Client: The target is a small nuclear ribonucleoprotein from Ordospora: MGRNAVPSLAKLLHTQVVIKMSNGVVLEGVILGYDAYMNAVLSDISEPEGMPFSVIVRGEFVESIVPVDKSE

My starting antibody Fv, numbered sequentially along each chain, is: VH: QVQLVQSGAEVKKPGASVKVSCKASGYIFLKYSMNWVRQAPGQGLEWIGWIIINVGMIKYNEKFKGRVTMTRDTSISTAYMELSRLRSDDTAVYYCATLIFRGRKKKFYWGQGTLVTVSS VL: DIQMTQSPSSLSASVGDRVTITCKASQNIYDSLAWFQQKPGKAPKALIYSADDLESGVPSRFSGSGSGTDFTLTISSLQPEDFATYYCQQYYEQEYTFGQGTKLEIK

Consultant: All structures and binding changes here are computed predictions, not laboratory measurements.

Client: What happens with heavy-chain N54I plus light-chain Y96N?

Consultant: A large predicted loss. In the parent, heavy-chain N54 grazes target F53 and S54, and light-chain Y96 hydrogen-bonds to target H14. The mutant cannot be placed reliably, so its contacts are unknown.

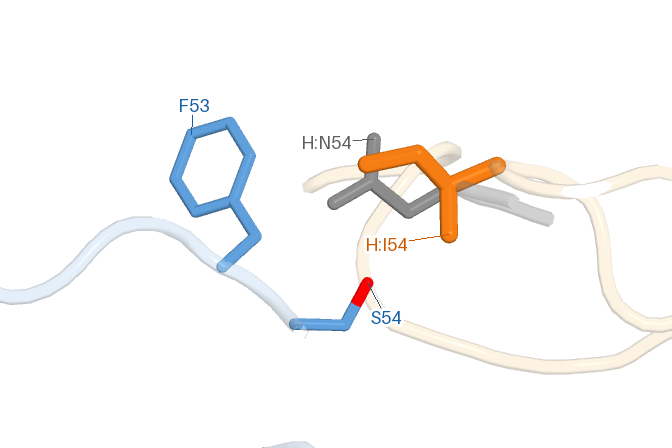
Heavy-chain N54I near target F53 and S54, with the old side chain gray, the new one orange and target residues blue. In every panel, a dashed line is a polar contact in that particular model; a bond that most other predictions lack is treated as absent in the text.

Client: And heavy-chain I28L with K31F?

Consultant: The predicted loss is large, with no dependable complex. Both original CDR-H1 residues lie against target F53, and K31 also makes a backbone hydrogen bond to target S43 and a salt bridge to target D44. Phenylalanine cannot supply that charge, which may contribute.

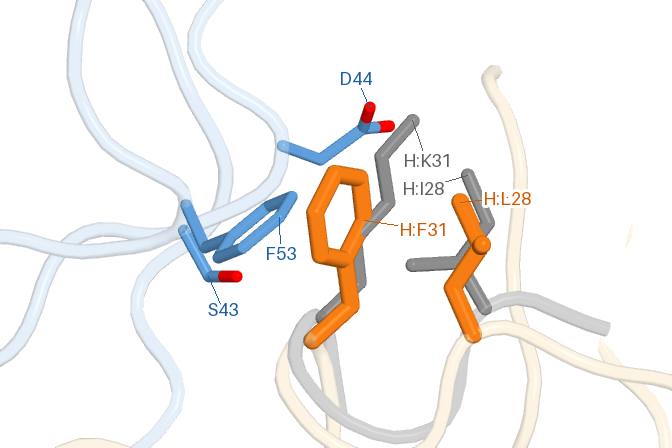
Heavy-chain K31F and I28L with target S43, D44 and F53.

Client: Heavy-chain L99I with light-chain S32P and Y96K?

Consultant: A predicted loss. Around target H14, heavy-chain 99 loosens its contact and light-chain 96 loses its hydrogen bond, while light-chain 32 gives up a faint touch on target A10. These small setbacks may add up.

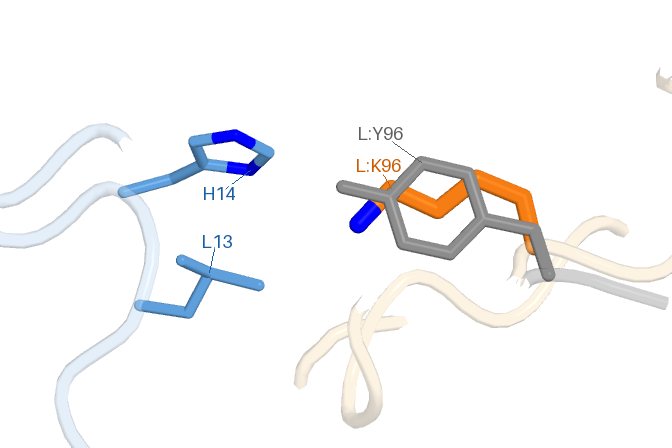
Light-chain Y96K beside target L13 and H14.

Client: Heavy-chain L30F with light-chain Y30W?

Consultant: This gives a predicted loss. The larger side chains still meet target F53 and K11 respectively, so the contacts don't explain it.

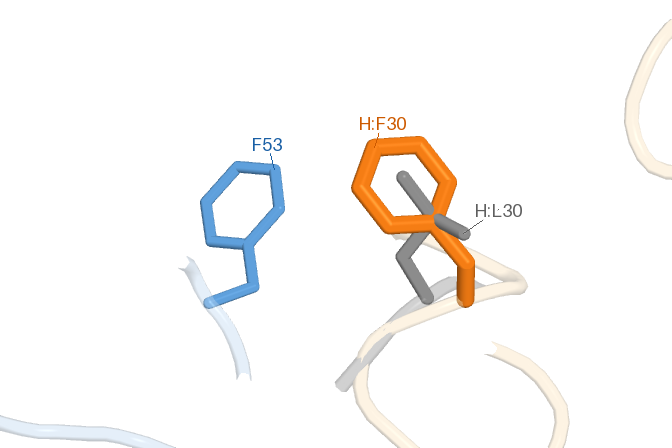
Heavy-chain L30F beside target F53.

Client: Heavy-chain L99K with light-chain S32I?

Consultant: A large predicted loss, and the placement is uncertain. Lysine puts a charge where leucine rested on target H14, and isoleucine adds bulk near target A10. Either could be responsible.

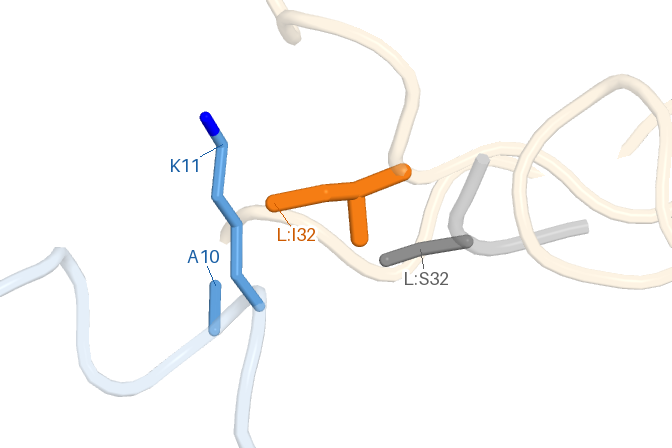
Light-chain S32I near target A10 and K11.

Client: Heavy-chain M57W and K105S, with light-chain Y30D?

Consultant: A predicted gain, making this the new parent. In CDR-H2, methionine touched target Y34, D35 and V41; tryptophan covers Y34, N39, V41 and I56. Its broad ring plausibly suits this largely hydrophobic patch, though the credit cannot be separated. Heavy-chain 105 stays out of contact, and light-chain D30 only brushes target K11.

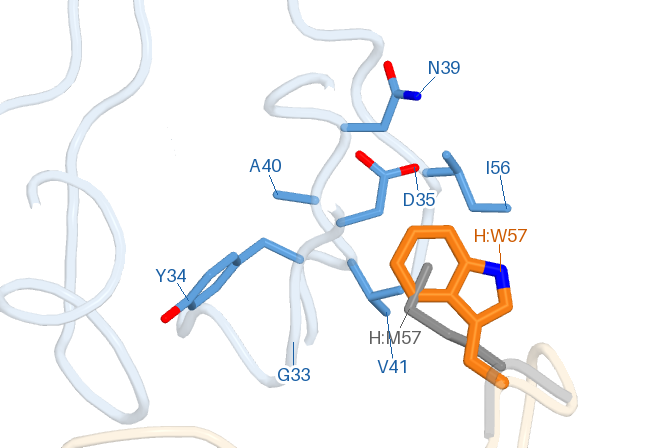
Heavy-chain M57W among target Y34, D35, N39, V41 and I56.

Client: Next, heavy-chain I52T with K106L?

Consultant: The predicted loss is large, leaving no trustworthy arrangement. Heavy-chain I52 sat against target L32 and V41, nonpolar partners that probably suit threonine less. Heavy-chain K106 hydrogen-bonded to the backbone of target H14, which a leucine side chain cannot do.

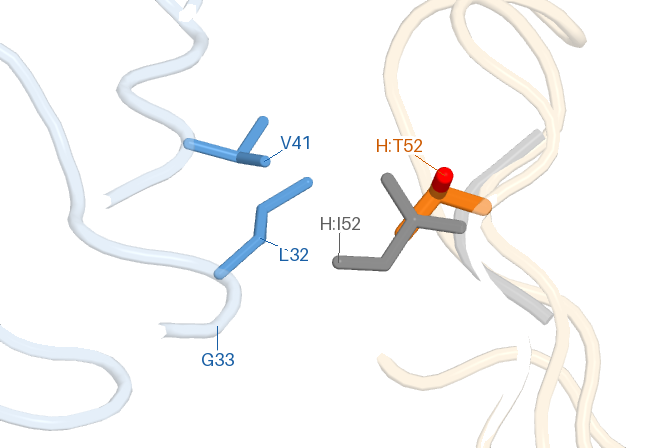
Heavy-chain I52T, laid onto the parent's pose, with target L32, G33 and V41.

Client: Heavy-chain I28T, L30A and S33D?

Consultant: Together they bring a predicted loss. The smaller residues at 28 and 30 still reach target F53 but presumably cover less of its ring. The new aspartate skims target H14 and L32 without forming a salt bridge.

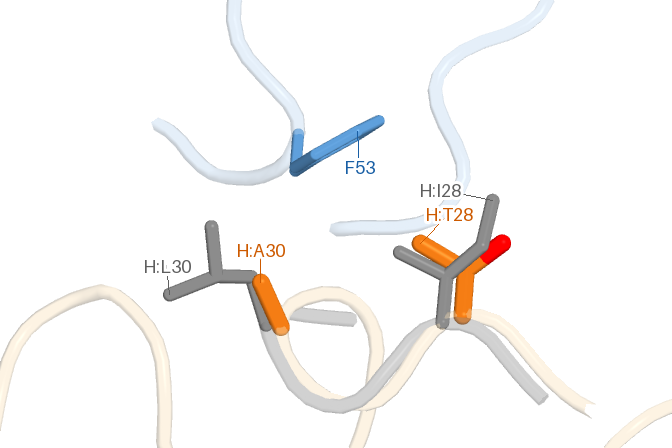
Heavy-chain L30A and I28T beside target F53.

Client: Heavy-chain R102K and R104H, with light-chain Y96S?

Consultant: Predicted binding is essentially unchanged, so the parent stays. Heavy-chain 102 has no lasting contact either way, heavy-chain 104 leaves target E72, and light-chain 96 loses its hydrogen bond to target H14. Both interactions appear dispensable in this parent.

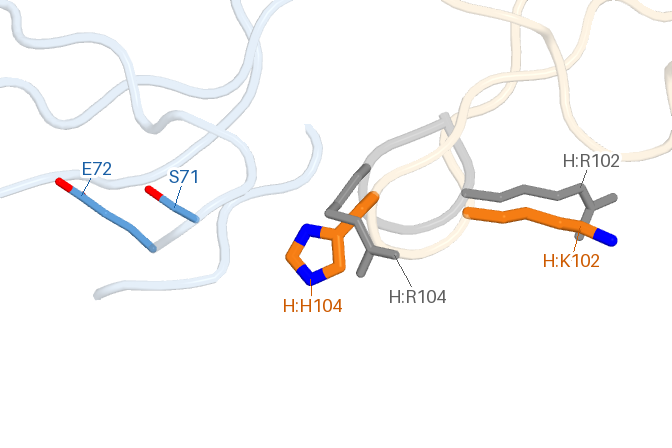
Heavy-chain R104H and R102K with target S71 and E72.

Client: Heavy-chain Y32R with N54F?

Consultant: A predicted loss. Arginine trades tyrosine's faint touch on target L32 for a salt bridge to target D44, and phenylalanine keeps the contact with target S54. Heavy-chain R104 leaves target E72, but the contacts offer no clear cause. A new salt bridge does not guarantee improvement.

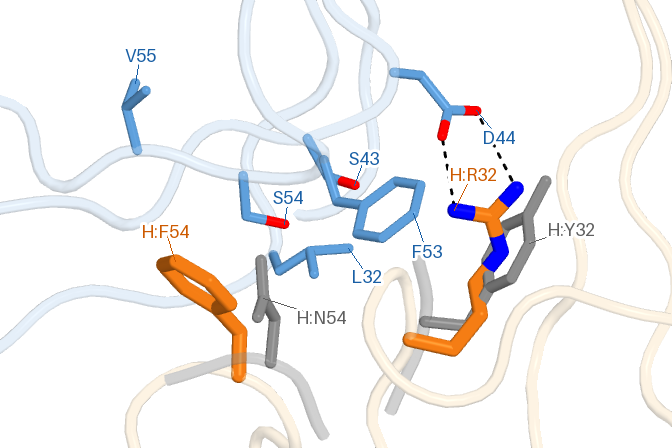
Heavy-chain N54F and Y32R near target L32, D44, F53 and S54.

Client: Heavy-chain L30R with Y32F?

Consultant: That pair yields a predicted loss. Arginine still lies against target F53, and phenylalanine only skims target L32 and D44. Every replacement of heavy-chain L30 so far accompanies a loss, suggesting leucine fits well, although none is isolated.

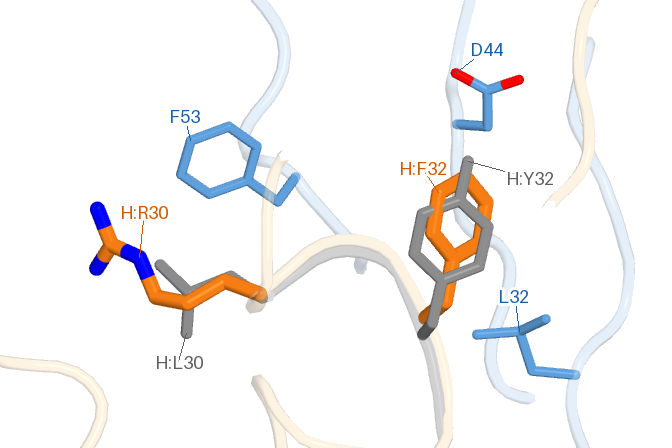
Heavy-chain L30R and Y32F with target L32, D44 and F53.

Client: Heavy-chain I100V with light-chain E55M?

Consultant: A predicted gain, and both carry forward. Neither position steadily touches the target before or after, so the effect is probably indirect. Hydrogen bonds appear from heavy-chain Y32 to target D44 and from light-chain Y49 to target H14, while heavy-chain F101 leaves target L32.

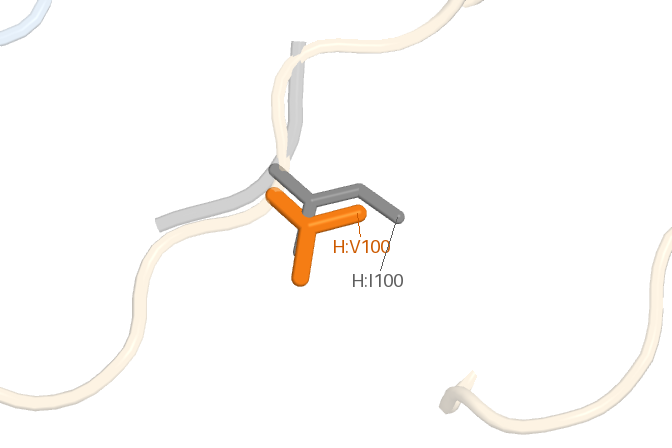
Heavy-chain I100V, with no target residue close enough to draw.

Client: Heavy-chain K31Q, I52V and G103R?

Consultant: A large predicted loss, without a credible binding position. Glutamine removes the charge that paired with target D44, valine offers less surface to target L32 and V41, and arginine adds bulk where glycine grazed target Q16. Any of these could matter.

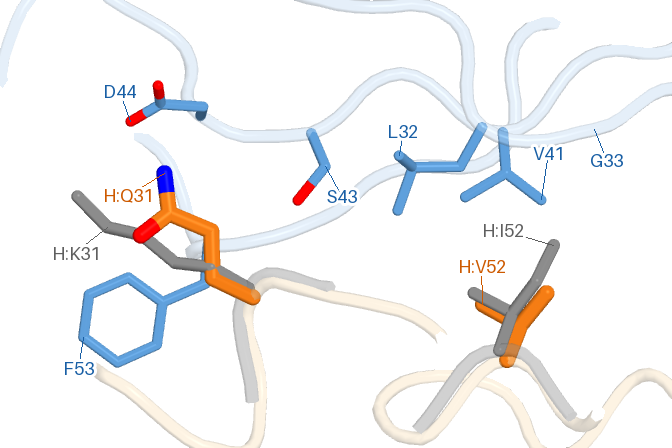
Heavy-chain K31Q and I52V, laid onto the parent's pose, with target L32, V41, S43, D44 and F53.

Client: Heavy-chain Y32W with K106R?

Consultant: They produce a predicted gain and join the parent. Tryptophan gives up tyrosine's hydrogen bond to target D44 but spans target V30, L32 and D44, plausibly covering more nonpolar surface. Arginine preserves the bond to the backbone of target H14. Light-chain Y96 regains a hydrogen bond to that histidine, while light-chain D53 loses a salt bridge to target K70.

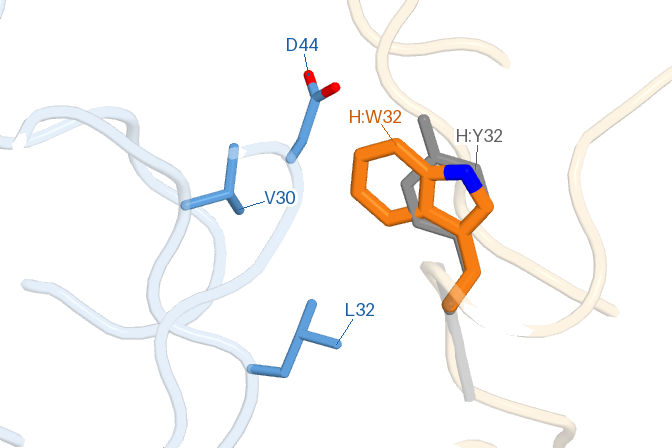
Heavy-chain Y32W with target V30, L32 and D44.

Client: Heavy-chain I52T and N54M, with light-chain Q94W?

Consultant: The result is a large predicted loss. Threonine keeps target V41 but loses L32, and methionine shifts from target S54 to F53. Light-chain Q94 lay along target G33 and Y34, hydrogen-bonding to the latter's backbone; tryptophan merely brushes Y34. Losing both that bond and hydrophobic contact may explain it.

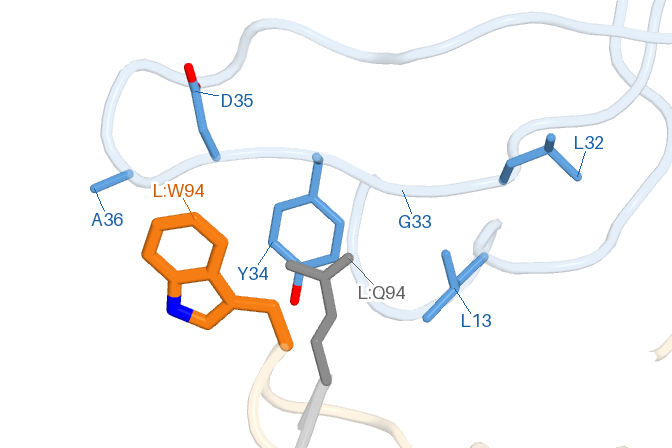
Light-chain Q94W near target L13, G33, Y34 and D35.

Client: Heavy-chain W32F with V55Q?

Consultant: A large predicted loss, with no reliable placement. Phenylalanine shrinks the ring that spanned target V30, L32 and D44. Glutamine puts a polar group where valine met target V41 and I56, probably a poor match.

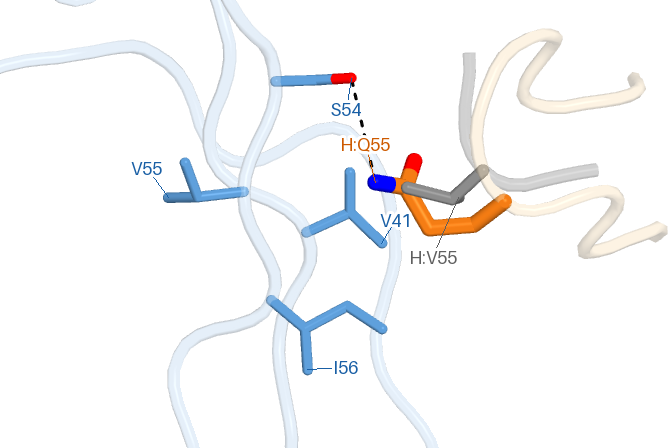
Heavy-chain V55Q near target V41, S54, V55 and I56.

Client: Heavy-chain W32Y with S105E?

Consultant: Here there is a predicted loss. Tyrosine recovers its hydrogen bond to target D44 but surrenders target V30 and L32. Heavy-chain 105 remains out of contact, so tryptophan's coverage seems worth more than that bond, though the added charge could also matter.

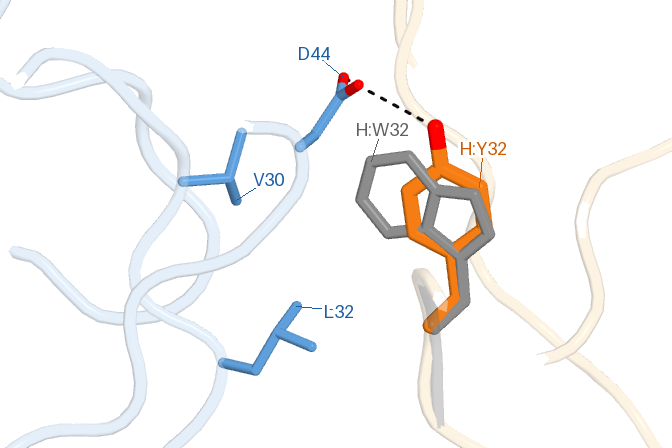
Heavy-chain W32Y with target V30, L32 and D44.

Client: Heavy-chain F101S with light-chain Y91V?

Consultant: The predicted loss is large. In CDR-H3, phenylalanine covered target H14, Q16 and V30, whereas serine only grazes target D44. Light-chain 91 loses its faint touch on target H14, and light-chain Y96 its hydrogen bond there. Removing two rings probably leaves this patch poorly covered.

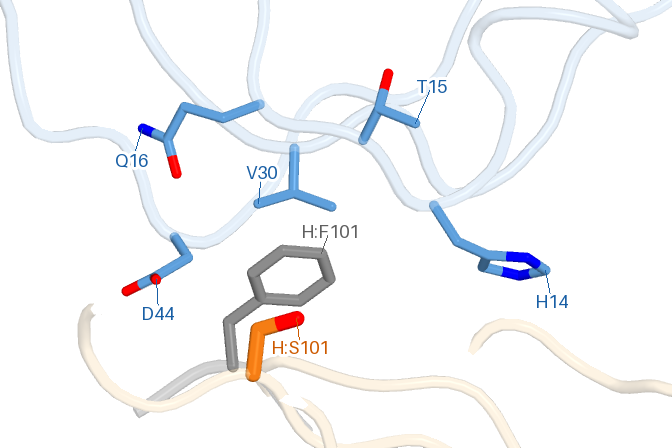
Heavy-chain F101S with target H14, Q16, V30 and D44.

Client: Which design comes out best?

Consultant: The one combining heavy-chain Y32W, M57W, I100V, K105S and K106R with light-chain Y30D and E55M. It shows a large predicted gain over the start, with a confidently modelled interface: VH: QVQLVQSGAEVKKPGASVKVSCKASGYIFLKWSMNWVRQAPGQGLEWIGWIIINVGWIKYNEKFKGRVTMTRDTSISTAYMELSRLRSDDTAVYYCATLVFRGRSRKFYWGQGTLVTVSS VL: DIQMTQSPSSLSASVGDRVTITCKASQNIDDSLAWFQQKPGKAPKALIYSADDLMSGVPSRFSGSGSGTDFTLTISSLQPEDFATYYCQQYYEQEYTFGQGTKLEIK

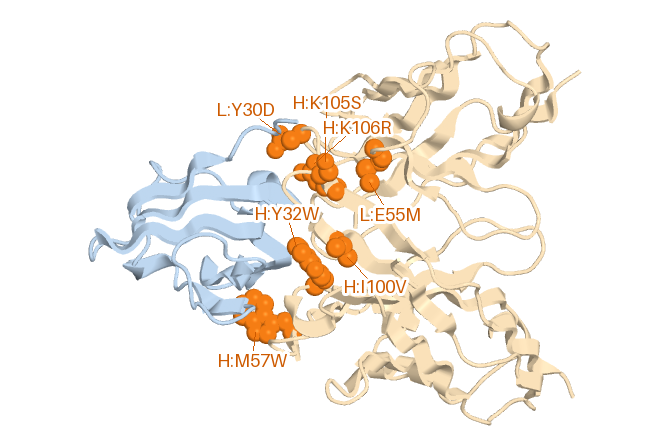
The final complex, with the target pale blue, the binder pale orange and side chains that differ from the start as orange spheres.

Client: So what does this target want from a binder?

Consultant: The predictions favor broad hydrophobic coverage of its strands, though mutations always come in groups, so individual roles are inferred. That means tryptophan at heavy-chain 32 over target V30 and L32, tryptophan at heavy-chain 57 over target Y34, V41 and I56, and aliphatic heavy-chain I52 and V55 against target V41. Heavy-chain I28 and L30 suit target F53, while heavy-chain L99 and F101 cover target H14.

The favored polar anchors are positively charged heavy-chain K31 for target D44, a long hydrogen-bond donor such as arginine at heavy-chain 106 for the backbone of target H14, and light-chain Q94 for the backbone of target Y34. Heavy-chain R104 and light-chain Y96 look more negotiable. The predictions argue against shrinking the hydrophobic side chains or making them polar, removing the charge at heavy-chain 31, and putting a large nonpolar residue at heavy-chain 54.